# Mutating a nanobody against a YlbF family regulator

Target, a YlbF family regulator from Bacillota: MDLVSKARELGIEISKSDKFIEYKNLYNQVYKDEKNKEMIDDFRKKVVDYQLNYANKGKESEEELKKLENLQNIMMMNQDLGKFLIAETNFSIELKDIYEAIEKELELE

Starting nanobody: QLQLVESGGGLVQAGGSMRLSCAASRNVKNLIMGWHRQAPGKQRELVAKIIGESTNYADSVKGRFTISRDNTKNTVYLQMNSLKVEDTAVYYCAAQFMSVSLMYWGQGTQVTVSS

A model of the two together, with the target as the first chain:
């Protein structure tokens, strides 16, 4: 079996995971509401802007971080958005664990 | 200006127990709270984190360490039981945003496990 075929098998198994299924269901529920979609998209844009203006340049801004945290707190007050953010976090951790497992087999020492 | 202040570290004999505390300067209920550690000559590694009501642990500490939080006190705890010499490290409290890699860090507290 070639490497791409093995990657497809892994993708199928990831798609069956409890964390992906919950993420997918909440994604579909949240993104059908244009108001919710706009809030999440705005938050993500502001995070990218912070990364470009501060984090990627080795800088921090406590003022800007607090603004981002307040926006997240507002989203967490909405039950559907809160559940979605938690589900997205959990799925992101699953993916990170998988990437790290792969990287461990690619060590050059 | 979120401040995270660790306490409770120190010297303990192998097999002993210790509880670390992390006091946050404001409400952190919507952040992922966690403990990381860095042993001499090693990279910082995740020990435990709490996401909402769910907990996650590194394999090396499962069954021995327990993370908990008290949101009314803005405090996170790490109960460490059955300590091993290999648990010797500086332990850091961390707070992370949901879904993104933005983090706040504490200054760390030393835990030394003697045989």
């Amino acid at each position: 079996m070639d490497l791409v075929s093995k990657a497809r098998e892994l993708g199928i198994e990831i798609s069956k995971s409890d964390k992906f299924i919950e993420y997918k269901n909440l994604y579909n529920q949240v993104y059908k509401d244009e108001k919710n979609k706009e809030m999440i998209d705005d938050f993500r844009k502001k995070v990218v802007d912070y990364q470009l203006n501060y984090a990627n340049k080795g800088k921090e801004s406590e003022e800007e971080l607090k603004k981002l945290e307040n926006l997240q707190n507002i989203m967490m007050m909405n039950q559907d958005l809160g559940k979605f953010l938690i589900a997205e976090t959990n799925f992101s951790i699953e993916l990170k664990d998988i990437y790290e497992a792969i990287e461990k087999e690619l060590e050059l020492e | 200006q979120l401040q995270l202040v660790e306490s409770g570290g120190g010297l303990v004999q192998a097999g002993g127990s210790m509880r670390l505390s992390c006091a946050a300067s404001r409400n952190v209920k919507n952040l992922i709270m966690g403990w990381h550690r860095q042993a001499p000559g090693k990279q910082r590694e995740l020990v435990a984190k709490i996401i909402g009501e769910s907990t996650n642990y590194a394999d090396s500490v499962k069954g021995r360490f327990t993370i908990s939080r008290d949101n009314t006190k803005n405090t996170v705890y790490l109960q460490m039981n059955s300590l091993k010499v290999e648990d010797t490290a500086v332990y850091y409290c961390a707070a992370q945003f949901m879904s993104v890699s933005l983090m706040y860090w504490g200054q760390g507290t030393q835990v030394t496990v003697s045989s």

The site is helical. It combines hydrophobic target residues, including V47, Y50, L65, M76 and I86, with polar ones such as E69, Q72, E88 and T89.

All structures and effects on binding here are computational predictions, not measurements. Numbering is sequential along each chain and follows no antibody scheme. Mutations are always in the binder, and each mutant is compared with its parent, the best design so far.

## 1. G52A

G52 in CDR2 has no stable contact with the target. Consider G52A, which tends to improve predicted binding and is carried forward. A52 grazes target I86, while binder K49 leaves target I93. So light a contact explains little; alanine may also stiffen the loop.

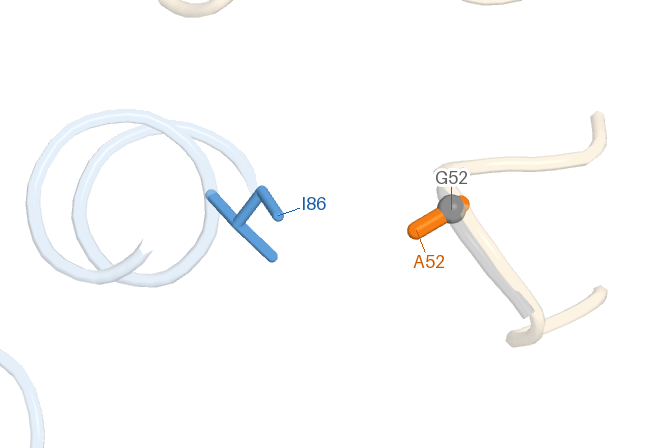
G52A beside target I86, with the old residue gray, the new orange and the target's residues blue. In every panel, a dashed line is a polar contact in that particular model; the discussion ignores those that don't recur across predictions.

## 2. I32S + V100F + Y104N

I32 rests on target T89 and V100 on target F43 and V47; Y104 touches target L65 and hydrogen-bonds to E69. Per the model, this combination probably impairs recognition severely. No reliable pose emerges, so crowding by phenylalanine and lost packing at the smaller residues are only possibilities.

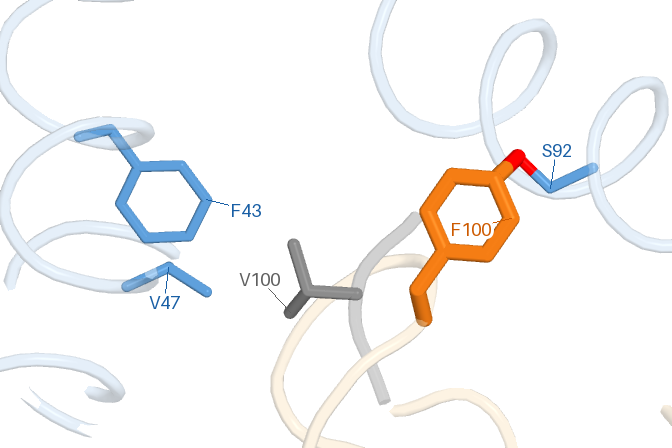
V100F with target F43, V47 and S92.

## 3. N30Q + M98L + V100F

N30 hydrogen-bonds to target Q72 and N73, M98 contacts target Q72, M76 and I86, and V100 meets target F43 and V47. The mutant is predicted to bind far less avidly than the parent. Its placement is uncertain. V100F, shared with mutant 2, is a suspect but is not isolated.

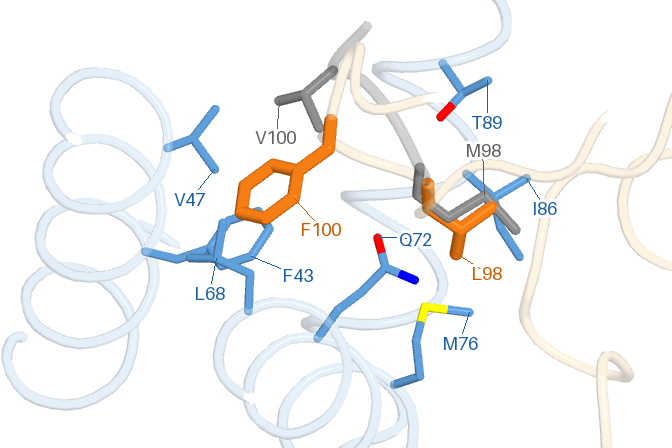
M98L + V100F overlaid on the parent's pose, near target F43, V47, Q72 and M76.

## 4. I51V + A52G

I51 lies against target T89 and I93, and A52 grazes target I86. The computed outcome, relative to the parent, is a large loss. V51 trades target I93 for N90. In CDR3, M98 gains target L85, but F97 leaves target L68 and Q72, and S99 loses its hydrogen bond to target E88. Undoing the favorable G52A probably contributes.

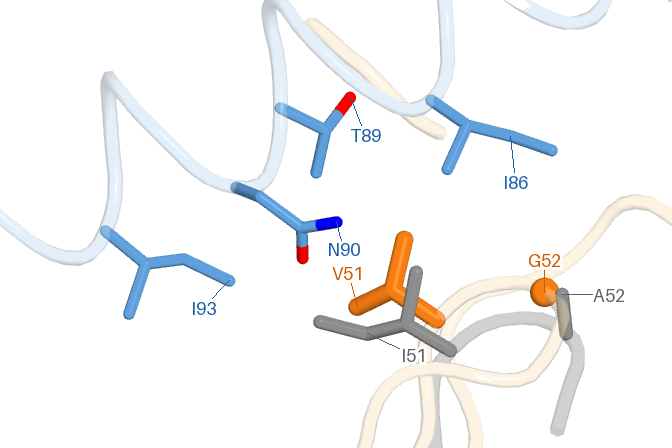
I51V + A52G with target I86, T89, N90 and I93.

## 5. R26Y + Y104L

R26 forms a salt bridge with target E69, to which Y104 hydrogen-bonds while touching target L65. Binding-wise, the mutant is predicted to be greatly impaired. The model cannot place it reliably, perhaps because that carboxylate loses both polar partners.

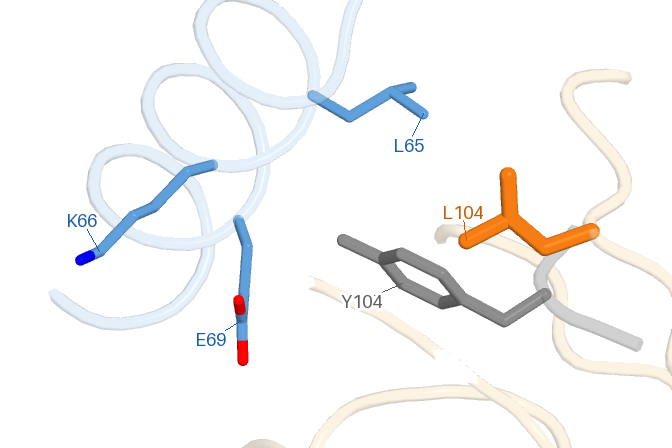
Y104L with target L65, K66 and E69.

## 6. A52G + S101M + M103P

A52 brushes target I86; S101 and M103 make no lasting contact. Consider these three mutations, which together tend to worsen predicted binding sharply. No dependable pose results. Proline may distort CDR3, compounding the loss of alanine.

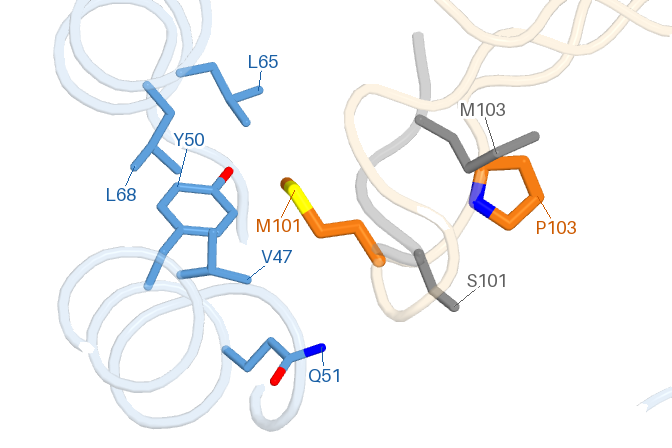
S101M + M103P near target V47, Y50 and L65.

## 7. N30Y + F97Q + S99W

N30 hydrogen-bonds to target Q72 and N73, and S99 to target E88 and T89; F97 covers target L65, L68, E69 and Q72. Per the model, the trio probably impairs recognition greatly. The complex is unresolved, but replacing small polar groups with rings while removing a well-packed phenyl plausibly spoils the fit.

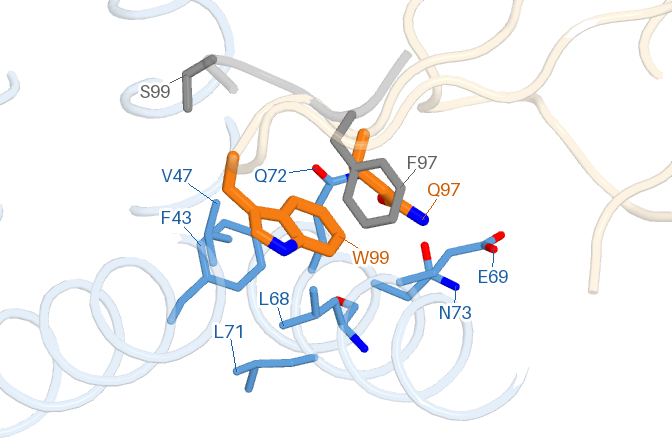
F97Q + S99W overlaid on the parent's pose, near target F43, L68 and Q72.

## 8. M98L + V100T + M103Y

M98 contacts target Q72, M76 and I86, V100 meets target F43 and V47, and M103 has no regular partner. The mutant is expected to bind more avidly than the parent, and replaces it.

L98 keeps the backbone hydrogen bond to target Q72 and trades I86 for L85. T100, shaped much like valine, preserves its packing, and Y103 grazes target L65. Binder R26 gains target K66, while F97 leaves target Q72. Leucine may fill the hydrophobic patch with less flexibility than methionine, though no single mutation can take the credit.

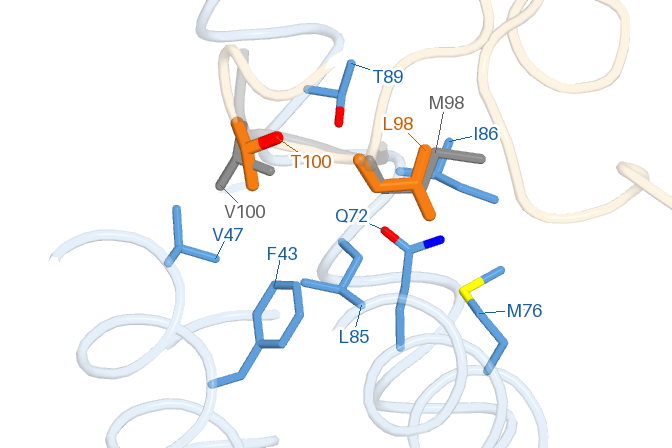
M98L + V100T with target F43, V47, Q72, M76 and L85.

## 9. L102Y

L102 nestles against target V47 and Y50. The predicted outcome against the parent is a large loss. No trustworthy pose remains, suggesting that tyrosine is too bulky or polar for this spot.

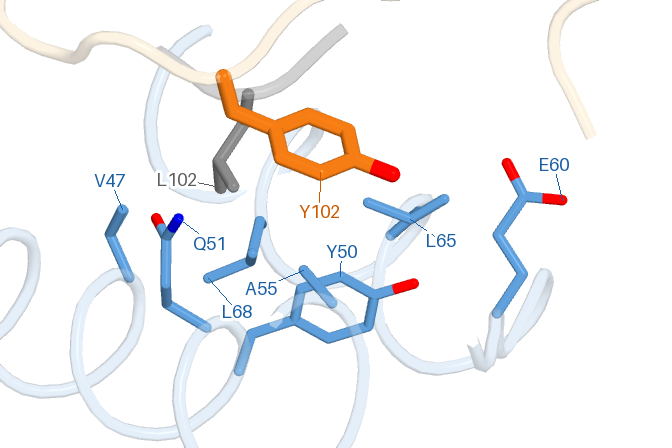
L102Y with target V47, Y50 and L68.

## 10. S99Y + Y103T + Y104D

S99 hydrogen-bonds to target E88 and T89, Y103 brushes target L65, and Y104 both touches and hydrogen-bonds to target L65 and E69. Binding-wise, the modelled mutant is severely impaired. Its position is undetermined; aspartate may repel target E69, and tyrosine may overfill serine's space.

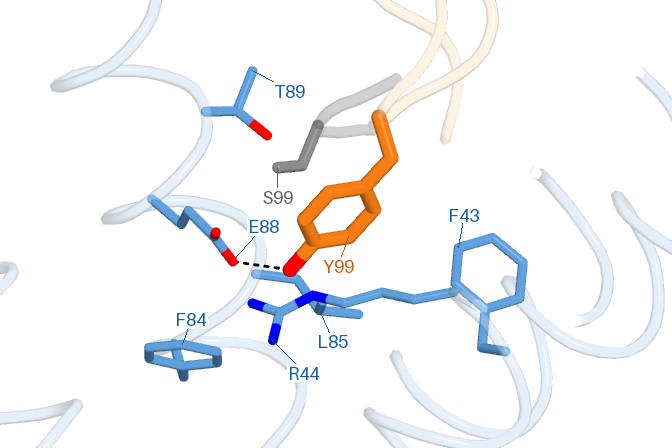
S99Y with target F43, L85, E88 and T89.

## 11. S99R + L102M

S99 hydrogen-bonds to target E88 and T89, and L102 touches target V47 and Y50. Consider this pair, which tends to worsen computed binding greatly. R99 forms a salt bridge with target E88 and M102 adds target L68, but T100 loses target F43 and Y104 its packing against target E69. The longer side chains may displace their neighbors, outweighing the new charge pair.

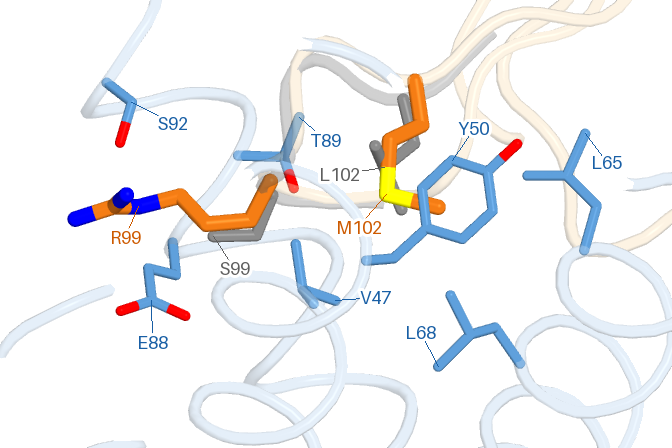
S99R + L102M with target V47, Y50, L68 and E88.

## 12. I51V + N56Y

I51 rests on target T89, while N56 only skims target I93 and D97. Per the model, the pair probably enhances recognition, and this mutant becomes the parent. V51 retains target T89, A52 settles onto target I86, and Y56 lies against target I93 and hydrogen-bonds to K19 and N90. Tyrosine's ring and far-reaching hydroxyl plausibly extend the interface, although its effect is not isolated.

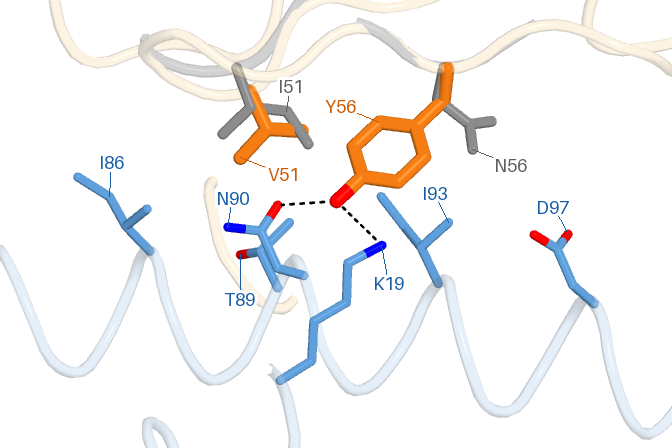
I51V + N56Y with target K19, T89, N90 and I93.

## 13. N30M + V51R

N30 hydrogen-bonds to target Q72 and N73 and touches M76; V51 meets target T89. The mutant is predicted to bind much less avidly than the parent. It has no convincing pose. Methionine cannot replace an amide's hydrogen bonding, and arginine may be too large.

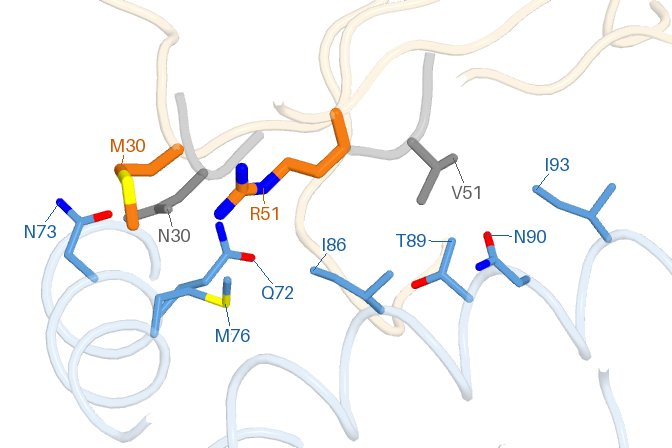
N30M + V51R with target Q72, N73, M76 and T89.

## 14. R26E + L98N + L102Q

R26 pairs with target E69 beside K66, L98 contacts target Q72, M76, L85 and I86, and L102 meets target V47 and Y50. Against the parent, the computed outcome is a heavy loss. The pose is unreliable; repulsion from target E69 and polar amides on hydrophobic patches are plausible causes.

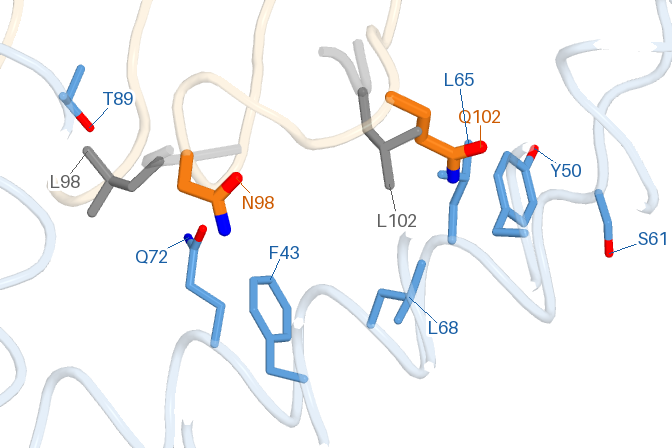
L98N + L102Q overlaid on the parent's pose, near target Y50, L68 and Q72.

## 15. L98Y + L102M + Y103F

L98 occupies the patch around target M76, L102 touches target V47 and Y50, and Y103 grazes target L65. Binding-wise, the mutant is predicted to be impaired. Y98 adds target T89 and M102 adds target L68, but F103 lacks a stable partner and R26 leaves target K66. These contacts do not clearly explain the decline.

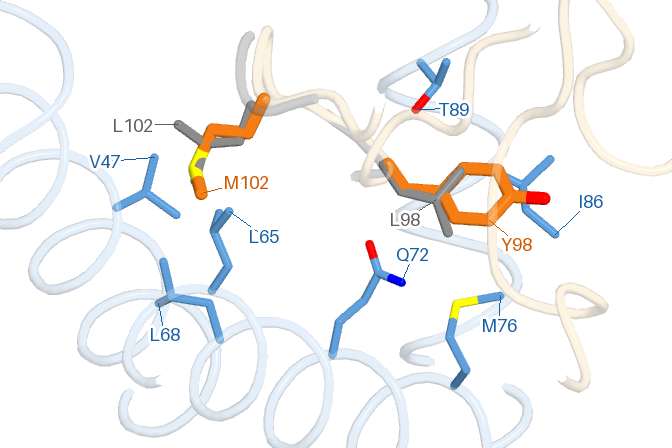
L98Y + L102M with target V47, L68, M76 and T89.

## 16. N27R + V51S

N27 skims target E69, and V51 rests on target T89. Consider this pair, which tends to worsen predicted binding. Neither new residue holds a contact. Binder L46 gains target K96, but R26 leaves target K66, A52 leaves target I86, and Y56 loses its bond to target K19. Valine may help seat CDR2.

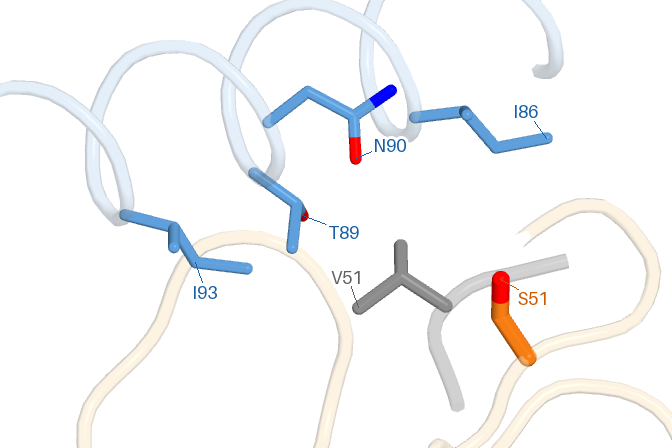
V51S with target I86, T89, N90 and I93.

## 17. R26W + N27S + L98F

R26 pairs with target E69, which N27 brushes, and L98 sits among target Q72, M76, L85 and I86. Per the model, these mutations probably impair recognition severely. W26 lies against target L65 and E69 with no salt bridge, and F98 keeps its backbone bond to target Q72 but loses the packing there. F97 leaves target L65, and Y104 no longer hydrogen-bonds to target E69. As in mutant 5, stranding that carboxylate may be costly.

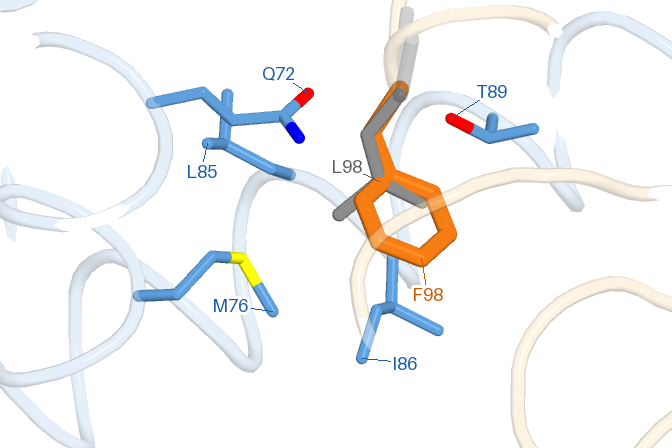
L98F with target Q72, M76, L85 and I86.

## 18. A52D + Y56N + T100V

A52 touches target I86, Y56 engages target K19, N90 and I93, and T100 meets target F43 and V47. The predicted outcome relative to the parent is a loss. Packing persists at all three positions, but N56 lacks tyrosine's hydrogen bonds. Their absence, or aspartate's charge against hydrophobic target I86, may be responsible.

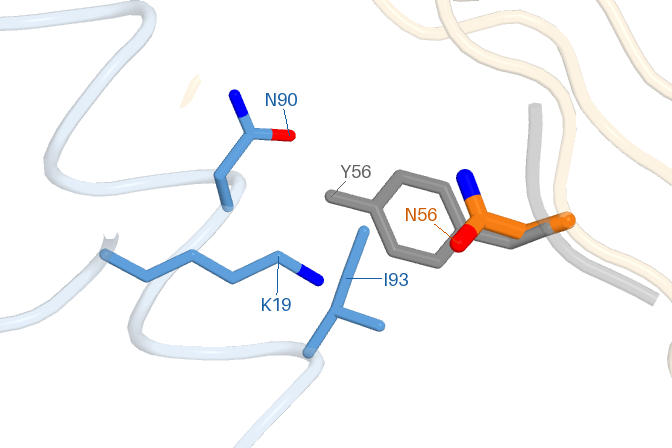
Y56N with target K19, N90 and I93.

## 19. S99T + Y103T

S99 hydrogen-bonds to target E88, T89 and the backbone of L85; Y103 grazes target L65. Binding-wise, the modelled mutant is impaired. T99 lies against target L85 and E88 but, of the hydrogen bonds, keeps only that from its backbone to target T89. T103 makes no lasting contact. The extra methyl at 99 may turn the hydroxyl away from its partners.

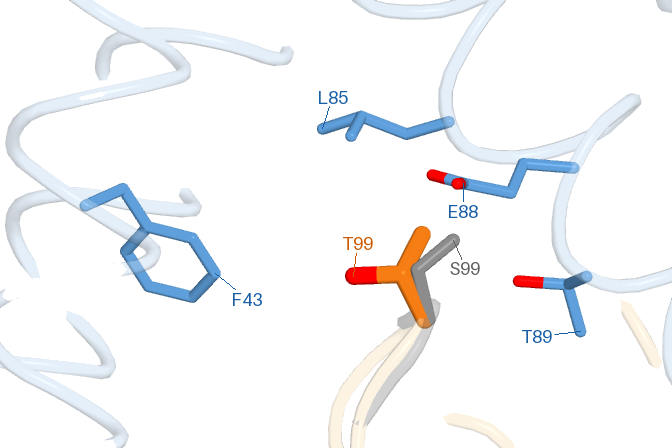
S99T with target F43, L85, E88 and T89.

## What the target favors

The best design is mutant 12, carrying I51V + G52A + N56Y + M98L + V100T + M103Y. It is predicted to bind far better than the start, with a confidently modelled interface.

Final sequence: QLQLVESGGGLVQAGGSMRLSCAASRNVKNLIMGWHRQAPGKQRELVAKIVAESTYYADSVKGRFTISRDNTKNTVYLQMNSLKVEDTAVYYCAAQFLSTSLYYWGQGTQVTVSS

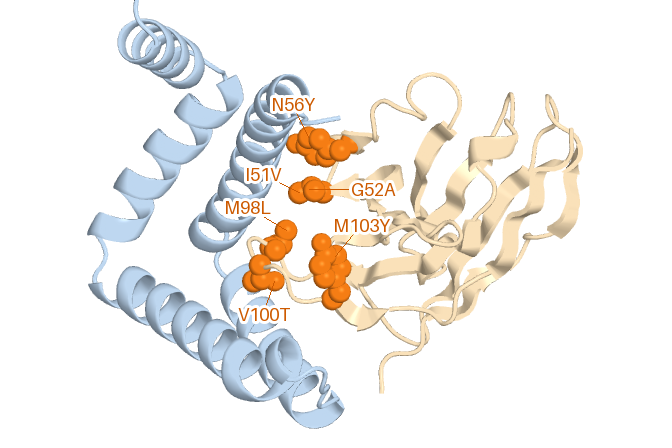
The final complex, with the target pale blue, the binder pale orange and side chains that differ from the start as orange spheres.

The predictions favor a closely fitted CDR3: phenylalanine at 97 over target L65 and L68, leucine at 98 against target M76, L85 and I86, and serine at 99 hydrogen-bonding to target L85, E88 and T89. Compact threonine or valine at 100 and leucine at 102 cover target F43, V47 and Y50.

Around this core, they favor binder R26 and Y104 as polar partners for target E69, and binder N30 for target Q72 and N73. CDR2 fares best with a branched aliphatic residue at 51, alanine at 52, and tyrosine at 56 reaching target K19 and N90.

They disfavor enlarging 99, aromatic rings at 98, 100 or 102, polar replacements for the leucines, and depriving target E69 of its partners. Only G52A and L102Y are tested alone, so the other preferences are inferred from combinations.